Biochemist: How does a small protein grip a surface where oily and aromatic side chains lie among charges of both signs? That is the problem posed by this site on a DUF4279 domain-containing protein from Capnocytophaga.

The target sequence is: MTRIKLTFIVYGDMFDIDEFSKIINISPTEFAYKGDKLKFRISTDTFWKYSFKDIISLFVEDSLKPLKKIVTPRIEEISSFIQKNNLKSIMRFKVETNKEPAPAIAFENNTINLLSKLNSSIDLDLYIYD

The starting minibinder, 81 residues long, is: MKLEKIREFLKEYGLEGYYDEKYIYLYKWDIDGDDRFLLDIDKKEVSHKDYSRFKNPNTEFTPEMKKLVKEFLKFYEKLSK

Folding the sequences together gives this model.
Amino acid sequence: MTRIKLTFIVYGDMFDIDEFSKIINISPTEFAYKGDKLKFRISTDTFWKYSFKDIISLFVEDSLKPLKKIVTPRIEEISSFIQKNNLKSIMRFKVETNKEPAPAIAFENNTINLLSKLNSSIDLDLYIYD
Amino acid sequence: MKLEKIREFLKEYGLEGYYDEKYIYLYKWDIDGDDRFLLDIDKKEVSHKDYSRFKNPNTEFTPEMKKLVKEFLKFYEKLSK
Repeated sequence: MTRIKLTFIVYGDMFDIDEFSKIINISPTEFAYKGDKLKFRISTDTFWKYSFKDIISLFVEDSLKPLKKIVTPRIEEISSFIQKNNLKSIMRFKVETNKEPAPAIAFENNTINLLSKLNSSIDLDLYIYD
Repeated sequence: MKLEKIREFLKEYGLEGYYDEKYIYLYKWDIDGDDRFLLDIDKKEVSHKDYSRFKNPNTEFTPEMKKLVKEFLKFYEKLSK
């Protein structure tokens, strides 16, 4: 069985988190401003994170479906905000799987184009259990 | 058995983790975000890996993290006997 969690992260030195939330039209699951005291550390940057519900799938790209629904209608405004504020993004996938069957870690061209507009990298946390 | 006991310990701090005999990988997946910390057991040092998976040398740790590291090292010493 393969379980996948997507977390979308937008971060930089400083930006208006409430403004970004309005532009993307969703509230973050976690956020901080640079210098904020978190449970275990002091934040060294400003970030906006949204963690999606886990899915059961052999295809990592399936985890992006809810994000695509949110972002696609507003992609021009979101992309503009990210660029104006010198922000970076991360698509973080937590993949928990057994050795077989192995999950497909593959992305279609339209997904790659979307990530580029979001100035996003990909971060894979892969955990393989017996 | 060590891995199961280590995971039990970490749950009390709201963390998940993995152990590979030299490092404890500390992370949180569900509510507090997905910060990643690495405890080097031999050096007795914790580090923070930010979004780039780079060690962030500027990270300041809270008293709660310092307490966790101290308590874990005591726990680990007992576990290793």

Structural biologist: It has to cover the nonpolar patches while finding partners for the charges it takes out of water. All the structures and binding effects we discuss are computed, and however plausible, none is measured.

Biochemist: The first variant puts tyrosine in place of the binder's Thr59, leucine in place of Phe61 and glutamine in place of Thr62. All three meet the target loop around Phe40 and Arg41, where Thr62 hydrogen-bonds to the backbone. Does predicted binding rise?

Structural biologist: No, it falls sharply, and the binder has no reliable placement. Glutamine may be too long for threonine's close fit, but any of the changes could be responsible.

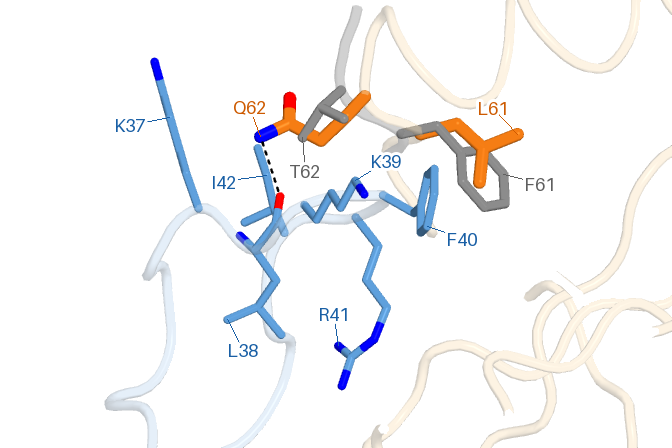
Glutamine in place of Thr62 and leucine in place of Phe61 beside target Lys37 to Ile42, with old side chains gray, new ones orange and target residues blue. In every panel, a dashed line is a polar contact in that particular model; the text follows the consensus of the predictions, so the two can differ.

Biochemist: Good or bad for binding: tryptophan in place of Glu16, with isoleucine in place of both Arg36 and Phe61? Glu16 has no lasting target contact, Arg36 forms salt bridges with target Asp123 and Asp125, and Phe61 grazes the target loop.

Structural biologist: Very bad, by prediction, and the new contacts are uncertain. Depriving those aspartates of a positive partner is a plausible cause, though not an isolated one.

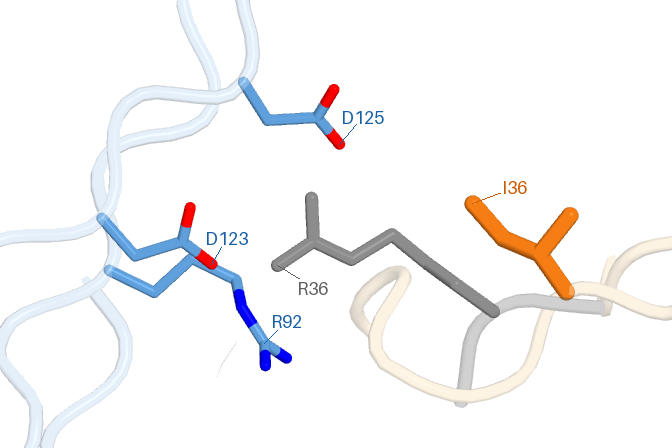
Isoleucine in place of Arg36, with target Arg92, Asp123 and Asp125.

Biochemist: Take aspartate in place of Gly33, glutamate in place of Asp34 and alanine in place of Phe37. Gly33 has no regular partner, Asp34 pairs with target Lys49 and Arg92, and Phe37 rests against target Phe40 and Arg41. What happens to the strength of the complex?

Structural biologist: It is predicted to weaken greatly, with no settled binding arrangement. The binder loop may need glycine's flexibility or aspartate's short reach, and alanine cannot supply a ring's packing.

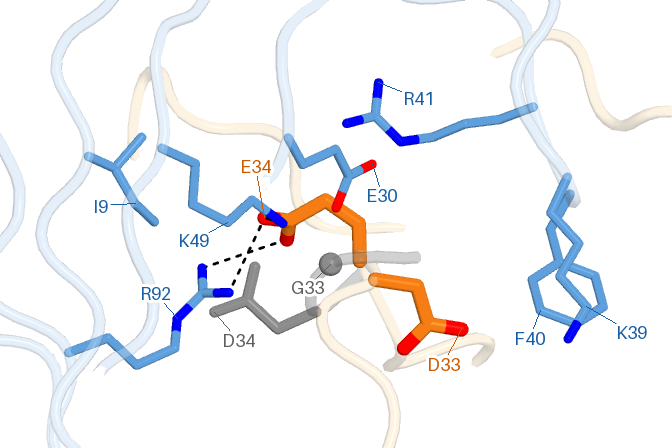
Glutamate in place of Asp34 and aspartate in place of Gly33, with target residues including Glu30, Lys49 and Arg92.

Biochemist: What is the expected effect of asparagine in place of Phe54, a loop residue with no persistent target contact?

Structural biologist: It is expected to enhance binding, and this becomes the best design so far. Asn54 has no steady partner on the target either, so its contacts don't explain the gain. Perhaps a polar residue suits the loop's shape or exposure.

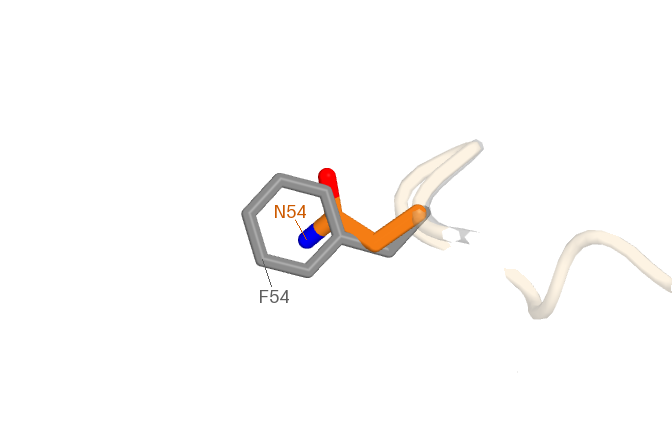
Asparagine in place of Phe54, with no target residue near enough to draw.

Biochemist: Keeping Asn54, how is the bound state affected by glutamate in place of Arg53, alanine in place of Asn58 and leucine in place of Met65? Arg53 pairs with target Asp123 and Asp125, Asn58 brushes target Thr44, and Met65 lies against target Phe40.

Structural biologist: The modelled bound state is destabilised. Ala58 and Leu65 keep their predecessors' contacts, but Glu53 brings negative charge near target Asp123, so repulsion probably contributes. Binder Tyr51 also loses its hydrogen bond to target Asp45, although binder Tyr18 gains contact with target Tyr127.

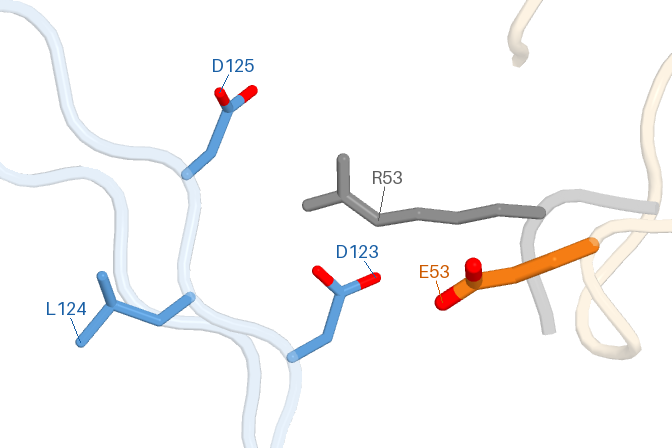
Glutamate in place of Arg53, with target Asp123, Leu124 and Asp125.

Biochemist: Does binding rise with tyrosine in place of Trp29, methionine in place of Phe37 and glutamine in place of Asn58? Trp29 covers target Arg92, Lys94, Asp125 and Tyr127, Phe37 meets target Phe40 and Arg41, and Asn58 skims target Thr44.

Structural biologist: No, predicted binding drops steeply, and no trustworthy complex emerges. Shrinking one aromatic side chain and removing another may cost too much packing surface.

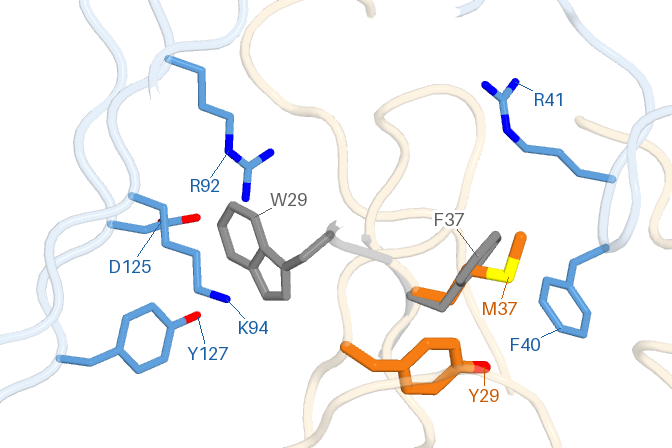
Tyrosine in place of Trp29 and methionine in place of Phe37, overlaid on the earlier pose near target Phe40, Arg41, Lys94 and Tyr127.

Biochemist: Is tyrosine in place of Phe37 alone good or bad, given that ring's position against target Phe40 and Arg41?

Structural biologist: Neither, in the prediction, so the best design so far stands. Tyr37 preserves the packing and hydrogen-bonds to target Arg41. That gain may be offset at target Glu30, which loses a backbone hydrogen bond from binder Gly33 and now lies near binder Asp35.

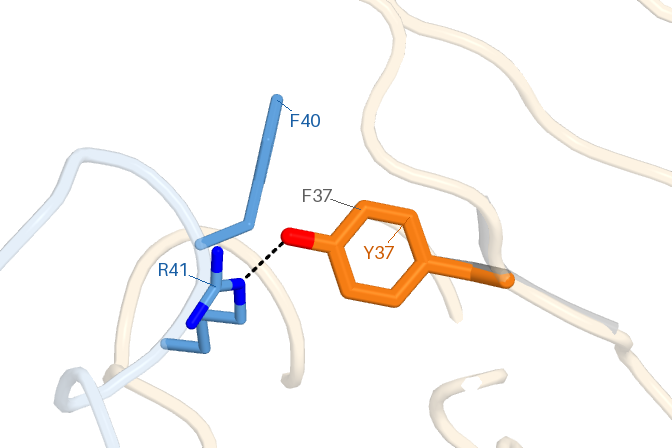
Tyrosine in place of Phe37, with target Phe40 and Arg41.

Biochemist: What do glutamine in place of Asp34, threonine in place of Phe37 and histidine in place of Glu64 do to the complex? Asp34 pairs with target Arg92, Glu64 with target Lys39, and Phe37 leans on target Phe40 and Arg41.

Structural biologist: They are predicted to weaken it severely, leaving its geometry unresolved. Giving up salt bridges and a ring together probably explains that, but I can't divide the blame.

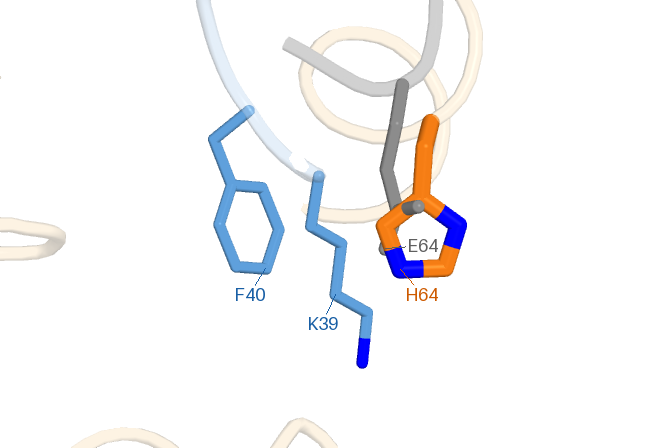
Histidine in place of Glu64, with target Lys39 and Phe40.

Biochemist: What should I expect from methionine in place of Lys28, glutamate in place of Asp35 and tyrosine in place of Phe37? Lys28 makes no sustained target contact, Asp35 pairs with target Arg41, and Phe37 sits against target Phe40 and Arg41.

Structural biologist: Binding is expected to improve, and all three join Asn54 in the best design so far. Glu35 bridges to both Arg41 and Lys49 of the target, despite nearby target Glu30. Tyr37 keeps the ring contacts, while Met28 has no steady partner. Elsewhere, binder Tyr18 gains packing against target Tyr127 and Tyr129, and binder Arg53 releases target Asp123 and Leu124. Since Tyr37 alone makes little difference, glutamate's longer reach is an attractive explanation, though no variant isolates it.

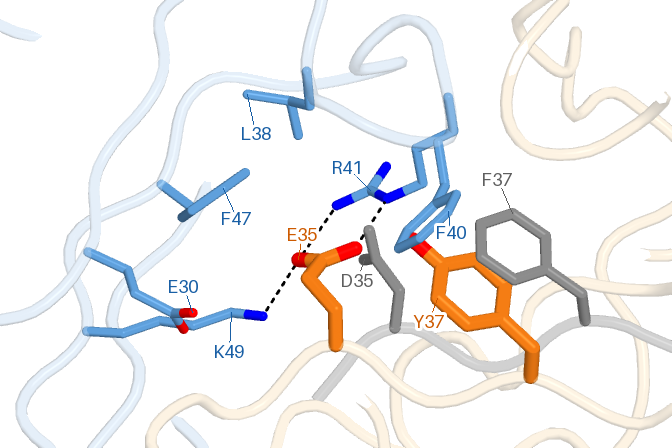
Glutamate in place of Asp35 and tyrosine in place of Phe37, with target residues including Glu30, Phe40, Arg41 and Lys49.

Biochemist: How would you characterise the bound state with alanine in place of Asp32, leucine in place of Phe61 and phenylalanine in place of Leu68? Asp32 grazes target Lys5 and Ser51, Phe61 grazes target Phe40 and Arg41, and Leu68 presses against that Phe40.

Structural biologist: It is strongly destabilised in the prediction, with no dependable contacts to inspect. Phe68 might crowd the target, or Phe61 might support the binder's own fold.

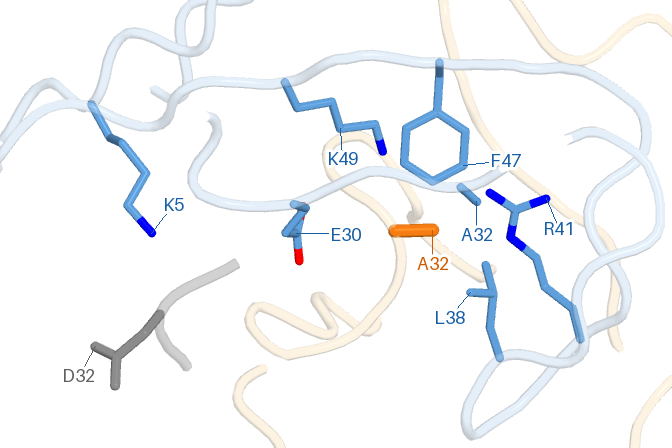
Alanine in place of Asp32, overlaid on the earlier pose with target residues including Lys5, Glu30 and Lys49.

Biochemist: Does binding rise with glutamate in place of Ile31, a loop residue that only brushes target Lys5?

Structural biologist: No, it is predicted to fall. Glu31 scarcely reaches target Lys5 and Lys94, forming no salt bridge. Binder Gly33 and Asp34 lose backbone hydrogen bonds to target Lys5 and Glu30 respectively, and Asp34 loses packing against target Arg92, suggesting that the loop shifts.

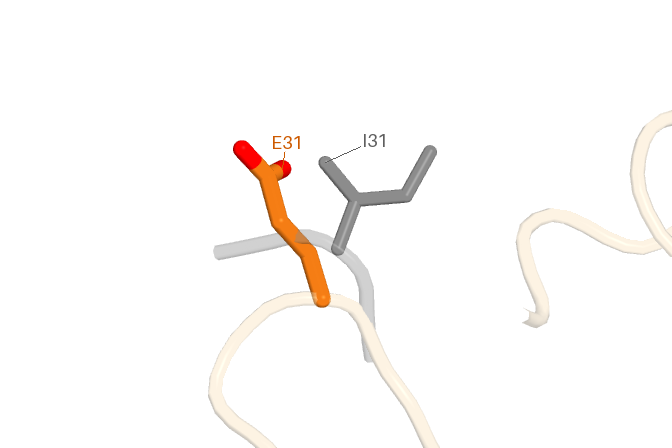
Glutamate in place of Ile31, with no target residue close enough to draw.

Biochemist: Good or bad: leucine in place of Ile31, serine in place of Glu35 and lysine in place of Asp50? Ile31 skims target Lys5, Glu35 pairs with target Arg41 and Lys49, and Asp50 lies near the like-charged target Asp45.

Structural biologist: Very bad for predicted binding, with no convincing docked arrangement. Lysine looks complementary to Asp45, but losing the salt bridges of Glu35 may outweigh any benefit.

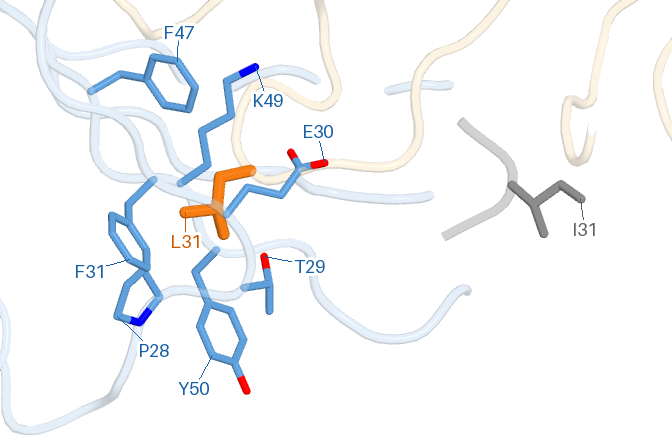
Leucine in place of Ile31, overlaid on the earlier pose with target residues including Glu30, Phe47 and Lys49.

Biochemist: Consider methionine in place of Asp50, asparagine in place of Thr62 and proline in place of Glu64. Asp50 neighbours target Asp45, Thr62 hydrogen-bonds to the backbone of target Lys39 and Phe40, and Glu64 rests against those two. What happens to the complex's strength?

Structural biologist: Its computed strength falls a long way, and the binder's position becomes uncertain. Asparagine may fit the target loop poorly, and proline could disturb the binder's second helix.

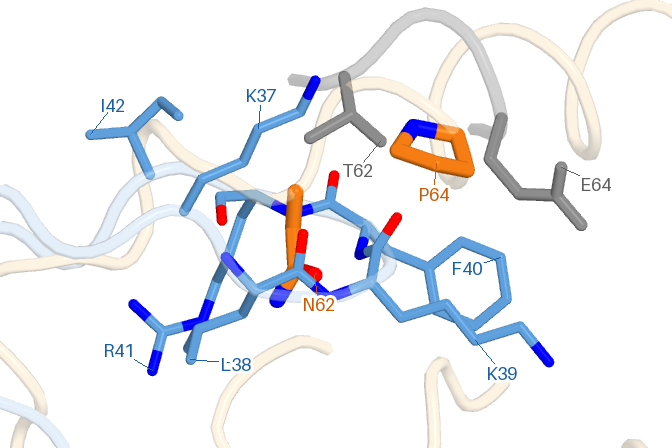
Asparagine in place of Thr62 and proline in place of Glu64, overlaid on the earlier pose beside target Lys37 to Ile42.

Biochemist: Briefly, what is the expected effect of valine in place of Thr59, which lies against target Arg41?

Structural biologist: Essentially none is expected, and the change isn't kept. Valine is similar in shape and makes the same contact, suggesting that threonine's hydroxyl is dispensable here.

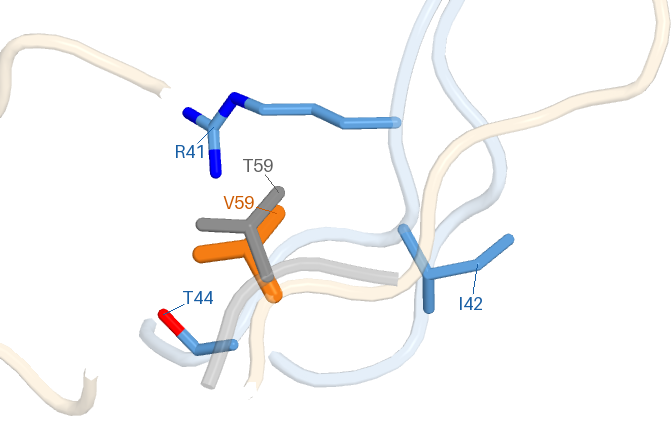
Valine in place of Thr59, with target Arg41, Ile42 and Thr44.

Biochemist: How does the bound state respond to histidine in place of Arg36, arginine in place of Tyr37 and glutamate in place of Asp50? Arg36 bridges target Asp123 and Asp125, Tyr37 contacts target Phe40 and Arg41, and Asp50 sits near target Asp45.

Structural biologist: It is predicted to be greatly destabilised, and the new contacts can't be read reliably. Histidine, shorter and mostly neutral, probably serves the aspartates poorly, while Arg37 could repel target Arg41.

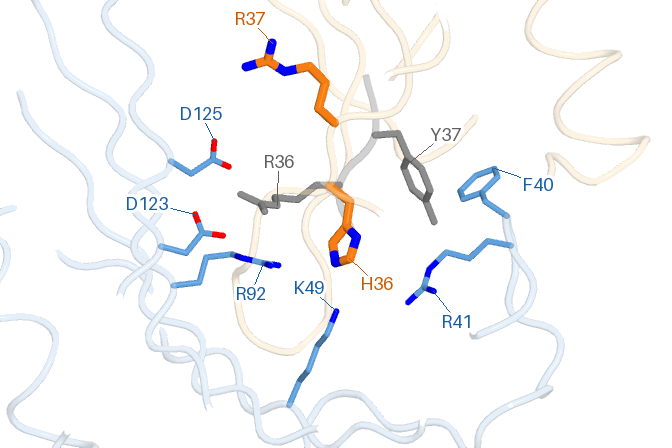
Histidine in place of Arg36 and arginine in place of Tyr37, overlaid on the earlier pose near target Phe40, Arg41, Asp123 and Asp125.

Biochemist: Does binding rise with isoleucine in place of Ser52, a loop residue with a backbone hydrogen bond to target Asp123?

Structural biologist: No, modelled binding falls. Ile52 settles against target Ile90, but that hydrogen bond disappears, as do the backbone bonds from binder Gly33 and Asp34 to target Lys5 and Glu30. The nonpolar contact apparently doesn't repay those losses.

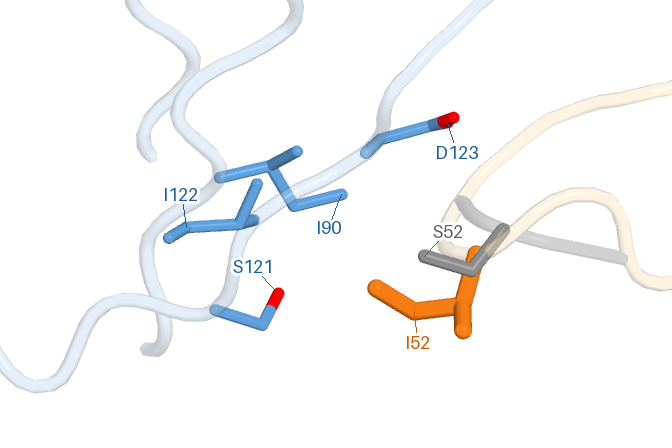
Isoleucine in place of Ser52, with target Ile90 and Ser121 to Asp123.

Biochemist: Which design comes out best overall?

Structural biologist: The one carrying Met28, Glu35, Tyr37 and Asn54. It is predicted to bind far better than the starting design, and its interface is modelled with confidence.

Its sequence is: MKLEKIREFLKEYGLEGYYDEKYIYLYMWDIDGDERYLLDIDKKEVSHKDYSRNKNPNTEFTPEMKKLVKEFLKFYEKLSK

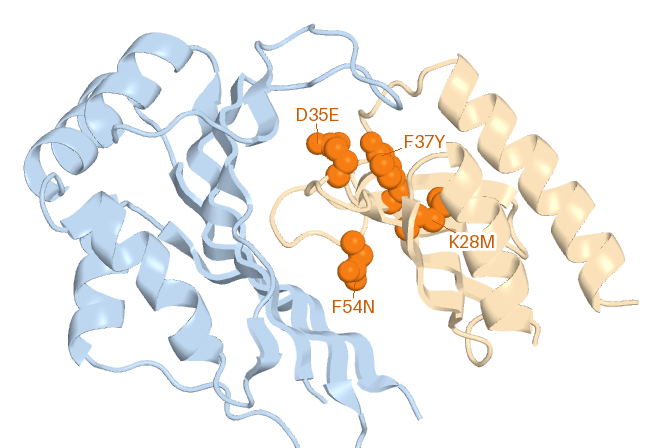
The whole final complex, with the target pale blue, the binder pale orange and side chains that differ from the start as orange spheres.

Biochemist: So what does this target want from a binder?

Structural biologist: The predictions favor locally matched charges: the binder's acidic Asp34 and Glu35 facing target Arg41, Lys49 and Arg92, and its Arg36 facing target Asp123 and Asp125. They favor an aromatic ring at binder position 37 against target Phe40 and Arg41, with nonpolar Leu15, Met65 and Leu68 around that Phe40 and compact Thr62 bonding to the target loop's backbone. Binder Trp29 and Tyr51 spread broad rings across the target's strands.

They disfavor acid at binder position 31 and probably 53, isoleucine at 52, and stripping away those rings or salt bridges. Much of this rests on grouped changes, so individual preferences remain inferences. Positions outside the interface deserve attention too, since asparagine at 54 improves predicted binding on its own.